# Notebook: an antibody Fv against the chromosomal replication initiator protein

The target is the chromosomal replication initiator protein, which starts chromosome replication in bacteria; the chain shown may be only one of its domains.

Target: MLMTYSQTEQYMWADRILNAVCSVGGVTFIQLVSETKTVKTNVLRGLYCVLTRDYSVHPERAALLISRTRQNVINQTRRYWQYLQVKDKVIVNLYNEIKELLKQYDNEKRL

Starting binder, heavy then light variable domain: VH: EVQLVESGGGLVKPGGSLKLSCAASGFTFSDYSMSWVRQTPEKRLELVAHISNNGGTTYYPDTVKGRFTISRDNAKNTLYLQMSSLKSEDTAMYYCTRGYSVAGIMAYWGQGTTLTVSS VL: DIVMTQSHKFMSTSVGDRVSITCKASQDIRTLLAWYQQRPGQSPKLLIYSAAIRFTGVPDRFTGSGSGTDFTFTISSVQAEDLAVYYCQQLSSDPLTFGGGTKLEIK

Structure prediction before any mutation:
């Protein structure tokens, strides 16, 4: 049984994921949260959403950090999870690169 | 702890050039975007340059575009600001800031270095 | 550019009082707003991000609220060490822009 993260811990994990996403994507925070949509930023925000779910960050809190709605995070998590399940090459490669950066925090995860 | 230490400020004549440095420690420098923010004698804060984590994307407001160049050396954990064609209105305290991820782009600030442009 | 307006340049208060500082954006910035405190002789310090989230270690007497164009920063019970200039900043679009600052004076 996994212990849940506190609100402060959830923001910390969301922040780390956001940084890793921006680092792999080579984009700034402003580019990532911009309402101007590009294929690249849509994919990166989608993977942010998936990863926040992987770290048990509530969609409401994940949404706040990227200035989106809770429902948008839920929808993007479902969409990009499906792409991972069907092994979309581009999305799988990005996901793995982001996960690799997050490995530096593995000793802080609750299991 | 995150530390950002600016250096290279000084007195310069109008039209002159100066390069600022910021030494970073306490975090993985290459994971974060960085910015330079200046504070004028009137205490107004202004972003003057932004650079992505890998250096591939930069941004400058129109007030300094073409005159200032931000760069980084991820191997040396150092951020730079090359300033040229300096004007009296560039007189300010220049801060190095670590950009983004905790939704507040400028969660960490150095102590600043002063540039004075005067004839 | 998005203009951030803090209508009061100065505010005077007493220890124990509740004080609110306002910030208005020239266009909708959703919740992409931060508040900074700059004490005399110090660099700015982040207090609030995403309009309402306190940064780590920030006392709970500091709160933020608002969305869209109208934002408020509140100190629920002012302390002597709260003597500072308070700045808002939008993070919605480049260039990132700051409000002009509000200096809080403690009687």
């Amino acid at each position: 049984m996994l212990m849940t993260y506190s609100q402060t811990e959830q923001y910390m994990w969301a922040d780390r994921i956001l940084n890793a996403v921006c680092s792999v994507g080579g984009v700034t925070f402003i580019q990532l949260v911009s309402e101007t949509k590009t294929v690249k930023t849509n994919v990166l925000r989608g993977l942010y959403c998936v990863l926040t779910r992987d770290y048990s960050v509530h969609p409401e809190r994940a949404a706040l950090l990227i200035s989106r709605t809770r429902q948008n995070v839920i929808n993007q998590t479902r969409r990009y999870w499906q792409y991972l399940q069907v092994k979309d090459k581009v999305i799988v490669n990005l996901y793995n690169e982001i996960k690799e950066l997050l490995k530096q925090y593995d000793n802080e995860k609750r299991l | 702890e995150v530390q950002l230490v600016e250096s290279g400020g000084g007195l310069v004549k109008p039209g002159g050039s100066l390069k600022l440095s910021c030494a970073a420690s306490g975090f993985t420098f290459s994971d974060y975007s960085m910015s330079w923010v200046r504070q004028t004698p009137e205490k107004r804060l202004e972003l003057v340059a932004h650079i992505s984590n890998n250096g591939g994307t930069t941004y400058y407001p129109d007030t300094v575009k073409g005159r200032f160049t931000i760069s980084r050396d991820n191997a040396k954990n150092t951020l730079y600001l090359q300033m040229s064609s300096l004007k009296s209105e560039d007189t300010a305290m220049y801060y190095c800031t670590r950009g983004y991820s905790v939704a507040g782009i400028m969660a960490y600030w150095g102590q600043g270095t002063t540039l004075t442009v005067s004839s | 550019d998005i203009v951030m307006t803090q209508s009061h340049k100065f505010m005077s208060t007493s220890v124990g009082d509740r004080v609110s500082i306002t910030c208005k954006a020239s266009q909708d910035i959703r919740t992409l707003l931060a508040w900074y405190q700059q004490r005399p002789g110090q660099s700015p310090k982040l207090l609030i991000y995403s309009a309402a989230i306190r940064f780590t270690g920030v006392p709970d007497r500091f709160t933020g609220s608002g969305s869209g164009t109208d934002f408020t920063f509140t100190i629920s019970s002012v302390q002597a060490e709260d003597l500072a200039v308070y700045y808002c900043q939008q993070l919605s679009s480049d260039p990132l822009t700051f409000g002009g600052g509000t200096k809080l004076e403690i009687k």

Structures and binding outcomes alike come from a structure prediction model's judgement of the interface; none is measured.

Binder residues carry the prefix H: or L:, target residues carry none, and numbering runs sequentially along each chain.

## The site

The target offers mostly helical surface. Tyr11, Phe29, Ile30, Val33, Leu64 and Leu65 give it a greasy character, while Asp15, Glu35, Arg68 and Glu108 bring charge, and Asn19, Ser23, Ser67 and Gln104 are polar.

In the starting model, H:Asp31 and H:Tyr32 meet Asn19, and the CDR-H3 residues H:Tyr100 and H:Ala103 lie against Phe29. On the light chain, L:Arg30 pairs with Glu35, L:Leu32 covers Phe29 and Val33, and L:Ser50 and L:Ile53 rest on Leu64. This design is the first incumbent.

## Step 1: L:Ser92Tyr + L:Asp94Tyr

Both positions sit in CDR-L3, where the small serine and the acidic aspartate each make only slight contact with Ile30. The swap puts a large aromatic ring at both.

The way I see it, L:Ser92Tyr + L:Asp94Tyr is a predicted loss for binding, and the incumbent stays. The model finds no trustworthy placement for either tyrosine, so no new contacts can be read. Two bulky rings side by side may crowd this edge.

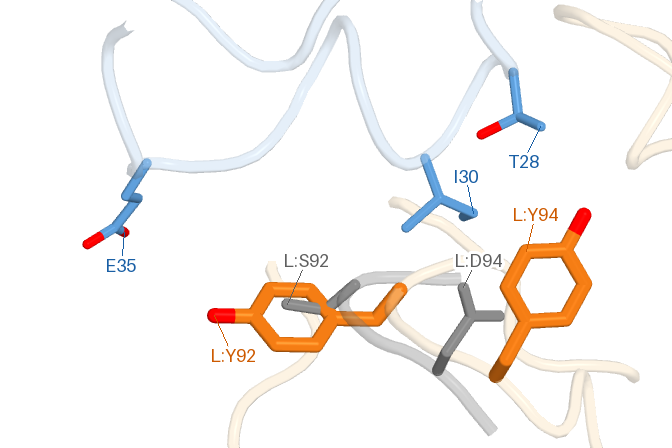
L:Ser92Tyr and L:Asp94Tyr near Thr28, Ile30 and Glu35, with the old side chains gray, the new ones orange and the target's residues blue. Each close-up shows one of several predicted models, with close polar atoms joined by dashes; the text goes by what most predictions agree on, which may be fewer bonds.

## Step 2: H:Asp31Asn + L:Leu91Gln

H:Asp31, in CDR-H1, hydrogen-bonds Asn19 through its backbone and also bonds Gln104. L:Leu91, in CDR-L3, only grazes Phe29 and Ile30.

After H:Asp31Asn + L:Leu91Gln, the binder is predicted to show a gain in affinity over the incumbent, and the pair is carried forward. H:Asn31 now makes backbone hydrogen bonds to Asn19 and Tyr105 and lies against Tyr105; the Gln104 bond is gone. L:Gln91 touches what leucine did, while L:Leu96 loses Ile30. A neutral amide may suit these uncharged neighbours better than an acid, though the pair leaves credit unassigned.

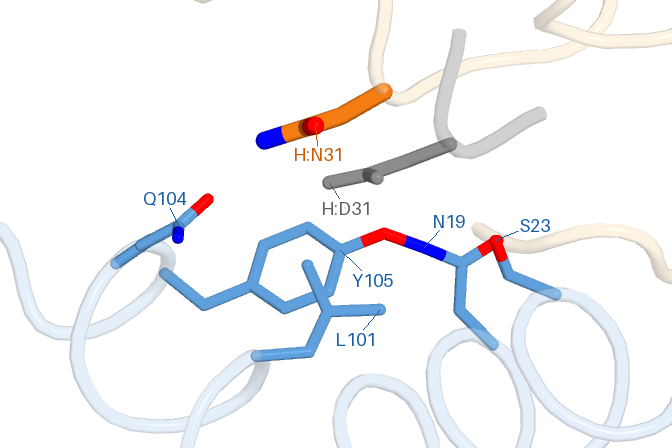
H:Asp31Asn with target residues Asn19, Ser23, Leu101, Gln104 and Tyr105.

## Step 3: H:Ser101His + L:Ser50Ile

H:Ser101, in CDR-H3, hydrogen-bonds Asp15 and sits against Asp15 and Asn19. L:Ser50, in CDR-L2, rests on Leu64.

Picture the target bound by the H:Ser101His + L:Ser50Ile variant: it is predicted to associate far less readily than the incumbent, which stays. Neither new side chain is placed reliably. Both swaps replace a compact hydroxyl with something bulkier, which may not fit, but the two effects cannot be separated.

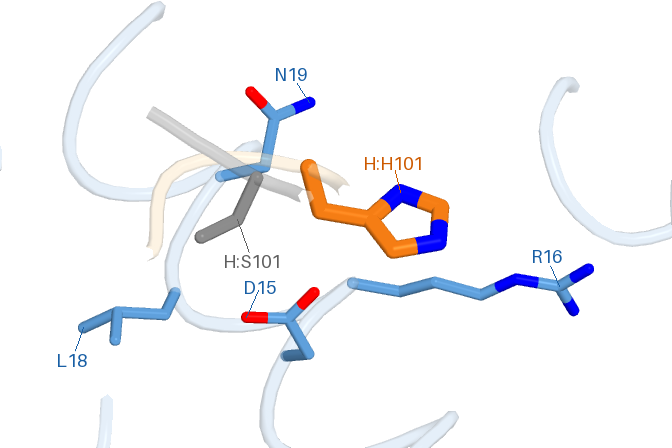
H:Ser101His with target residues Asp15, Arg16, Leu18 and Asn19.

## Step 4: L:Ala52Arg + L:Ile53Val

These neighbours sit in CDR-L2. L:Ala52 has no steady contact with the target; L:Ile53 lies against Tyr11, Leu64 and Leu65.

The short version for L:Ala52Arg + L:Ile53Val: likely better binding, by prediction, and the pair joins the incumbent. L:Arg52 now reaches Leu64. L:Val53 keeps Tyr11 and Leu64 but drops Leu65, and L:Thr31 loses a backbone hydrogen bond to Ser67. Arginine's long side chain probably adds cover that alanine is too short to give, although valine's share is unknown.

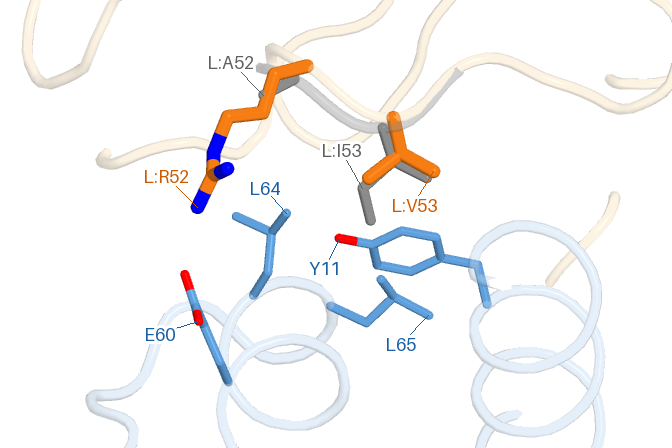
L:Ala52Arg and L:Ile53Val with target residues Tyr11, Glu60, Leu64 and Leu65.

## Step 5: H:Ala103Pro + L:Arg52Phe

H:Ala103, in CDR-H3, lightly touches Phe29. L:Arg52, newly installed in CDR-L2, lies on Leu64.

Mutation: H:Ala103Pro + L:Arg52Phe | predicted binding call: much weakened relative to the incumbent, which stays. The model gives no dependable position for either residue. Proline stiffens a backbone, so it may disturb the CDR-H3 loop; how much the phenylalanine contributes is open.

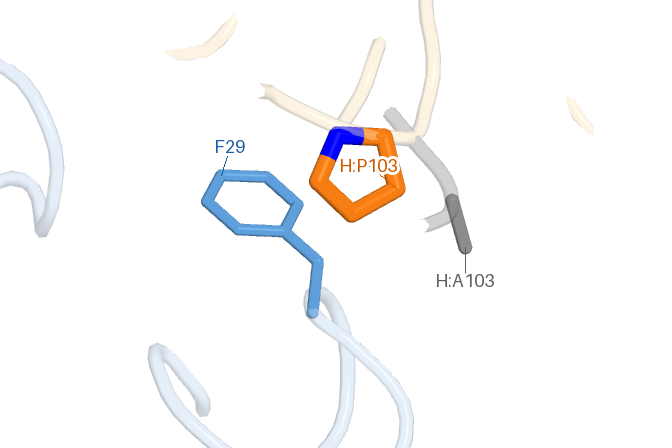
H:Ala103Pro with target residue Phe29.

## Step 6: L:Arg30Thr + L:Arg52Trp

L:Arg30, in CDR-L1, hydrogen-bonds the backbone of Val33 and sits against Glu35 and Ser67, with the like charge of Arg68 close by. L:Arg52 still covers Leu64.

The way I see it, L:Arg30Thr + L:Arg52Trp is a large predicted loss for binding, and the incumbent stays. L:Thr30 keeps only a hydrogen bond to Ser67, while L:Trp52 still covers Leu64. The likelier culprit is position 30, where a positive charge beside acidic Glu35 disappears, but the pair doesn't prove it.

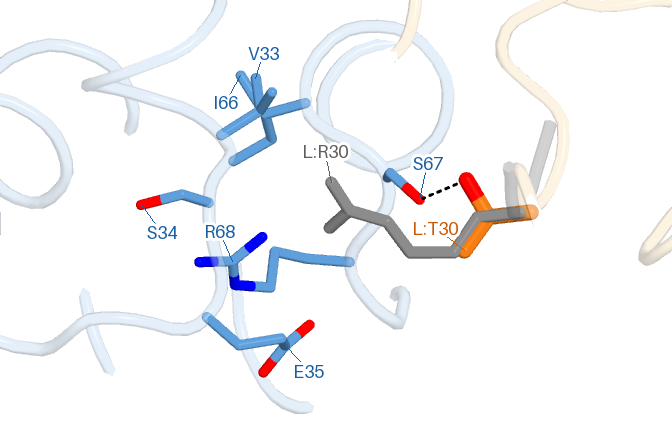
L:Arg30Thr with target residues Val33, Ser34, Glu35, Ile66, Ser67 and Arg68.

## Step 7: H:Ser101Val + L:Ser50Arg

In the incumbent, H:Ser101 makes only slight contact with Asp15, Asn19 and Phe29. L:Ser50 again rests on Leu64.

After H:Ser101Val + L:Ser50Arg, the binder is predicted to show a loss in affinity relative to the incumbent, which stays. H:Val101 settles on Asn19, and H:Val102 loses its contact with Cys22. L:Arg50 touches Phe29, Leu64 and Leu65 and hydrogen-bonds the backbone of Leu65. That is more contact, not less, at position 50, so the contacts don't explain the result.

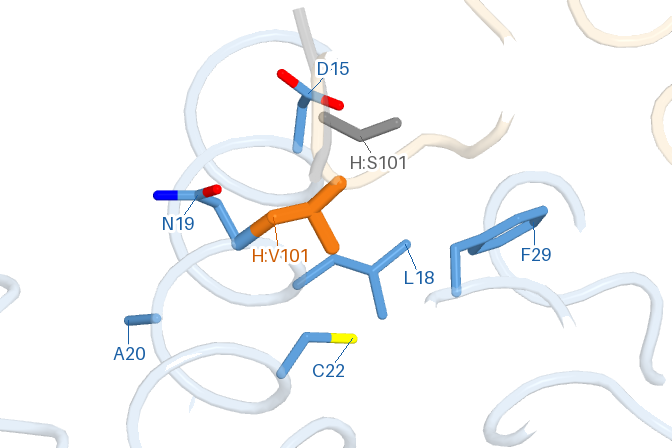
H:Ser101Val with target residues Asp15, Leu18, Asn19, Ala20, Cys22 and Phe29.

## Step 8: H:Tyr100Thr + L:Thr31Ser

H:Tyr100, in CDR-H3, lies against Asp15. L:Thr31, in CDR-L1, lies on Leu64 and hydrogen-bonds Ser67.

Picture the target bound by the H:Tyr100Thr + L:Thr31Ser variant: it is predicted to associate about as readily as the incumbent, which stays. H:Thr100 only skims Asp15 and Asn19, and L:Ser31 only skims Leu64 and Ser67. Both side chains shrink and contacts thin out, yet the prediction holds level; the contacts don't say why.

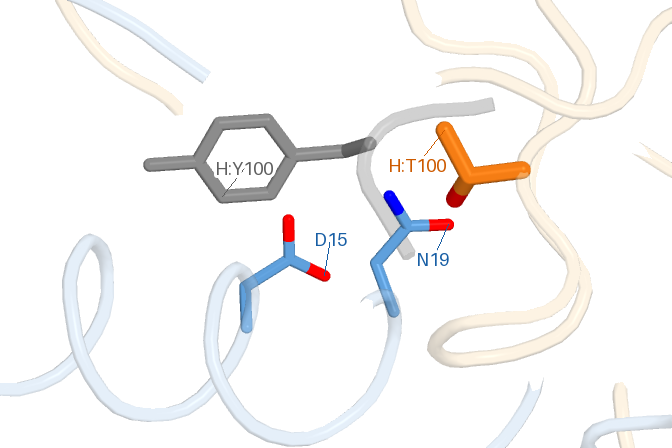
H:Tyr100Thr with target residues Asp15 and Asn19, the old binder laid onto the new pose.

## Step 9: H:Phe27Arg + L:Ser50Leu

H:Phe27, in CDR-H1, brushes Glu108. L:Ser50 lies on Leu64.

The short version for H:Phe27Arg + L:Ser50Leu: likely worse binding, by prediction, so the incumbent stays. H:Arg27 finds no steady partner, even with acidic Glu108 nearby. L:Leu50 gains Leu65, but H:Tyr32 loses a hydrogen bond to Glu108, L:Arg30 loses Glu35 and L:Leu32 loses Ser67. Those losses elsewhere may outweigh the added greasy contact.

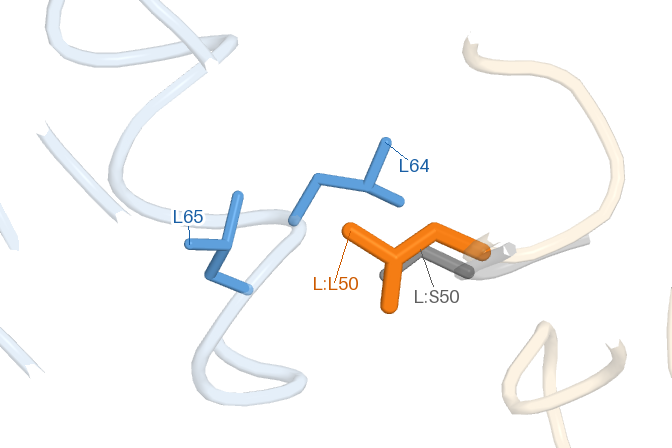
L:Ser50Leu with target residues Leu64 and Leu65.

## Step 10: H:Ser101Ala + L:Val53Glu

H:Ser101 has its slight contacts with Asp15, Asn19 and Phe29. L:Val53 lies against Tyr11 and Leu64.

Mutation: H:Ser101Ala + L:Val53Glu | predicted binding call: much weakened relative to the incumbent, which stays. Neither replacement is placed with confidence. Glutamate brings a negative charge to a largely greasy patch, a plausible cause, though losing the serine hydroxyl could also matter.

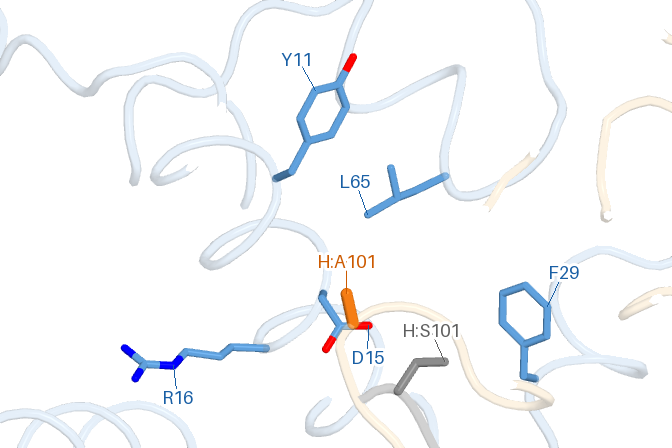
H:Ser101Ala with target residues Tyr11, Asp15, Arg16, Phe29 and Leu65, the variant laid onto the earlier design's pose.

## Step 11: L:Leu32Asn + L:Ser50Asn

L:Leu32, in CDR-L1, covers Phe29 and Ser67; L:Ser50 covers Leu64.

The way I see it, L:Leu32Asn + L:Ser50Asn is a large predicted loss for binding, and the incumbent stays. The model cannot settle either asparagine. A polar amide is a poor stand-in for leucine against aromatic Phe29, which may account for part of the drop.

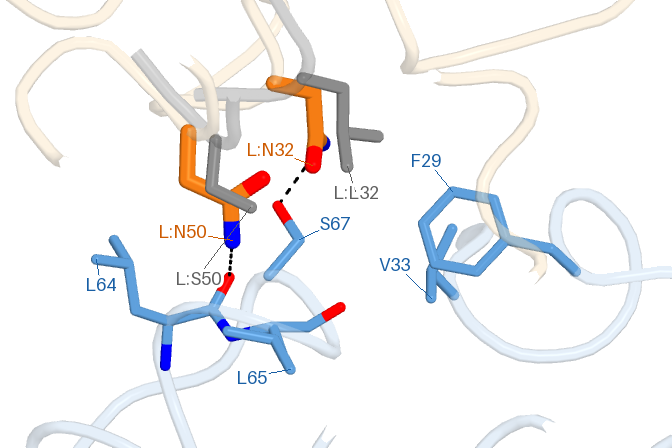
L:Leu32Asn and L:Ser50Asn with target residues Phe29, Val33, Leu64, Leu65 and Ser67.

## Step 12: H:Ile105Val + L:Thr31Asn

H:Ile105, in CDR-H3, has no steady contact with the target. L:Thr31 lies on Leu64 and hydrogen-bonds Ser67.

After H:Ile105Val + L:Thr31Asn, the binder is predicted to show a gain in affinity over the incumbent, and both swaps are carried forward. H:Val105 still touches nothing steadily. L:Asn31 hydrogen-bonds Ser67 and the backbone of Leu64, and lies against Ser67; L:Ser50 loses Leu64. Asparagine's polar amide probably helps by adding a hydrogen bond, but valine's part is untested.

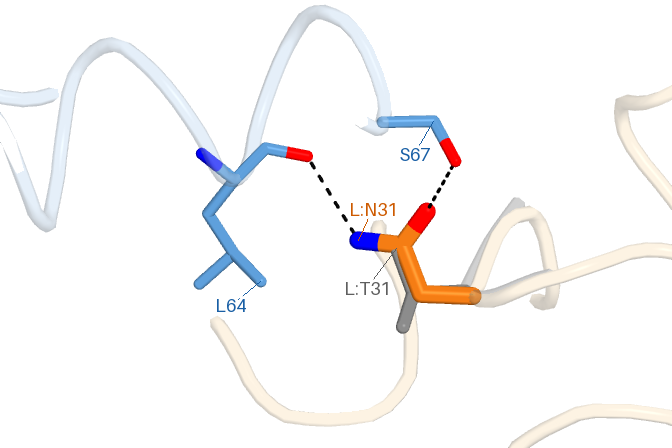
L:Thr31Asn with target residues Leu64 and Ser67.

## Step 13: H:Val102Leu + L:Tyr49Lys

H:Val102, in CDR-H3, slightly touches Asp15 and Asn19. L:Tyr49, a framework residue, lies on Leu65.

Picture the target bound by the H:Val102Leu + L:Tyr49Lys variant: it is predicted to associate about as readily as the incumbent, which stays. H:Leu102 meets Cys22 and Thr28 and forms a backbone-to-backbone hydrogen bond with Phe29. L:Lys49 keeps Leu65 and adds a salt bridge to Asp15, as opposite charges allow. H:Asn31 and H:Tyr32 gain contacts too. The extra contacts don't explain why the prediction stays flat.

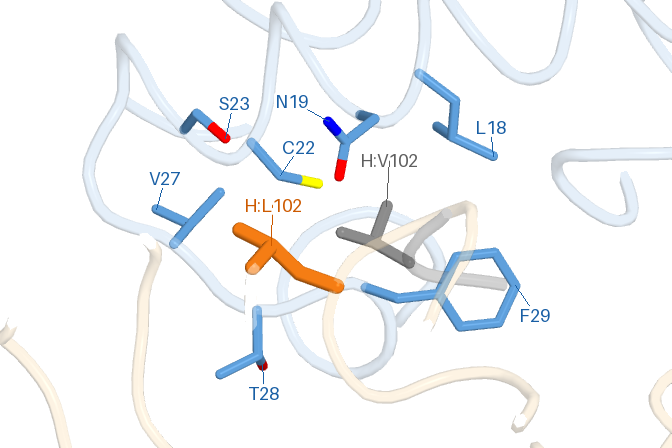
H:Val102Leu with target residues Leu18, Asn19, Cys22, Ser23, Val27, Thr28 and Phe29.

## Step 14: H:Tyr100Leu + L:Arg52Ile

H:Tyr100 now has no steady contact with the target, while L:Arg52 lies on Leu64.

The short version for H:Tyr100Leu + L:Arg52Ile: likely no real change, by prediction, so the incumbent stays. H:Leu100 sits against Asp15, and L:Ile52 keeps Leu64. H:Asn31 gains a backbone hydrogen bond to Asn19, and H:Ser101 gains Asp15. Isoleucine can cover Leu64 without a charge, which may be why little is lost there.

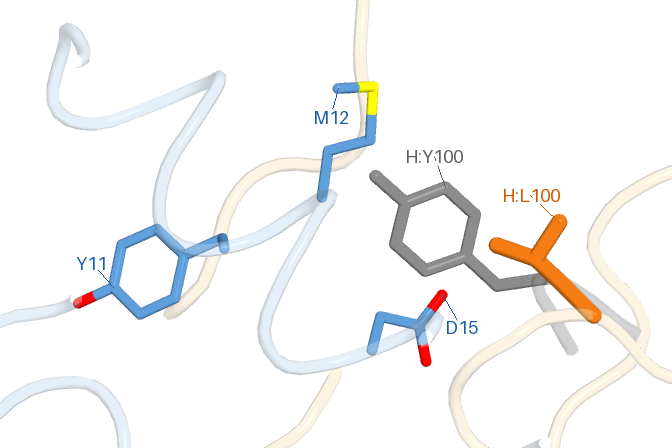
H:Tyr100Leu with target residues Tyr11, Met12 and Asp15.

## Step 15: L:Asn31Gln + L:Arg52Tyr

L:Asn31 hydrogen-bonds Ser67 and the backbone of Leu64; L:Arg52 lies on Leu64.

Mutation: L:Asn31Gln + L:Arg52Tyr | predicted binding call: weakened relative to the incumbent, which stays. L:Gln31 keeps both hydrogen bonds and adds contact with Leu64, L:Tyr52 keeps Leu64, and L:Ser50 regains it. On paper nothing is lost, so the contacts don't explain the drop.

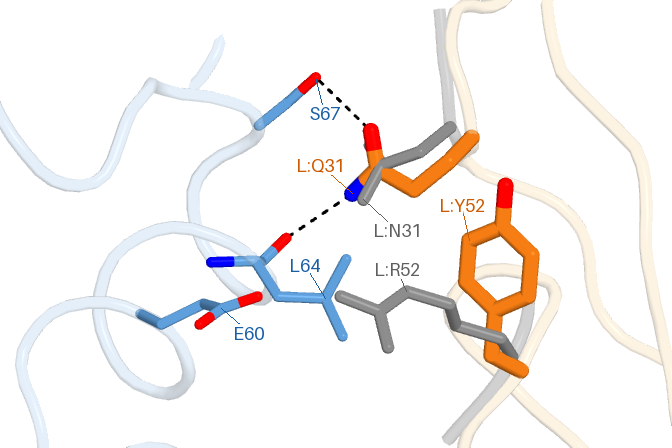
L:Asn31Gln and L:Arg52Tyr with target residues Glu60, Leu64 and Ser67.

## The final design

The last incumbent is the overall best, predicted to be far better than the start. It carries H:Asp31Asn, H:Ile105Val, L:Thr31Asn, L:Ala52Arg, L:Ile53Val and L:Leu91Gln. The model is only moderately confident in its interface.

Final binder, heavy then light variable domain: VH: EVQLVESGGGLVKPGGSLKLSCAASGFTFSNYSMSWVRQTPEKRLELVAHISNNGGTTYYPDTVKGRFTISRDNAKNTLYLQMSSLKSEDTAMYYCTRGYSVAGVMAYWGQGTTLTVSS VL: DIVMTQSHKFMSTSVGDRVSITCKASQDIRNLLAWYQQRPGQSPKLLIYSARVRFTGVPDRFTGSGSGTDFTFTISSVQAEDLAVYYCQQQSSDPLTFGGGTKLEIK

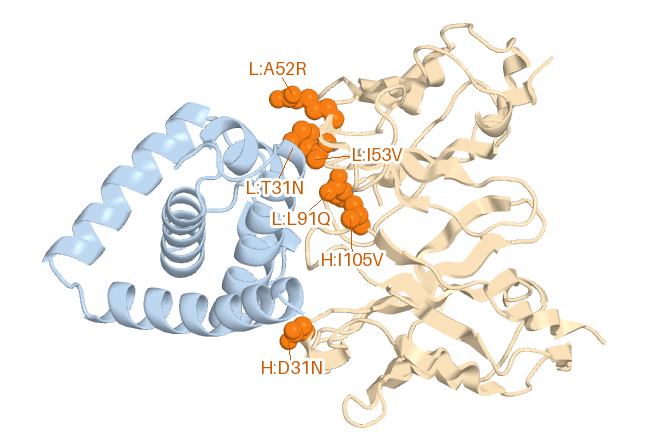
The whole final complex, target pale blue and binder pale orange, with side chains that differ from the start as orange spheres.

## What this target wants from a binder

The predictions favor a light chain that does most of the work. At L:30, keep arginine near Glu35 and the backbone of Val33. At L:31, a small polar residue serves: asparagine arrives with a gain, serine with parity, and the longer glutamine with a loss. At L:32, keep a greasy residue against Phe29. At L:53, choose a compact greasy one for Tyr11 and Leu64, and avoid acid.

L:52 should cover Leu64. Arginine comes with a gain and isoleucine with parity, while all three aromatics appear in losing pairs. L:50 favors serine, since isoleucine, arginine, leucine and asparagine all sit in losing pairs.

On the heavy chain, asparagine at H:31 is favored, as is serine at H:101, where histidine, valine and alanine all accompany losses. H:100 looks tolerant. Proline at H:103, arginine at H:27 and paired tyrosines at L:92 and L:94 are best avoided.

Every one of these swaps was tried in a pair, so each lesson is a lean, not proof. Added contacts alone are also a poor guide: several variants gain them without any predicted gain in binding.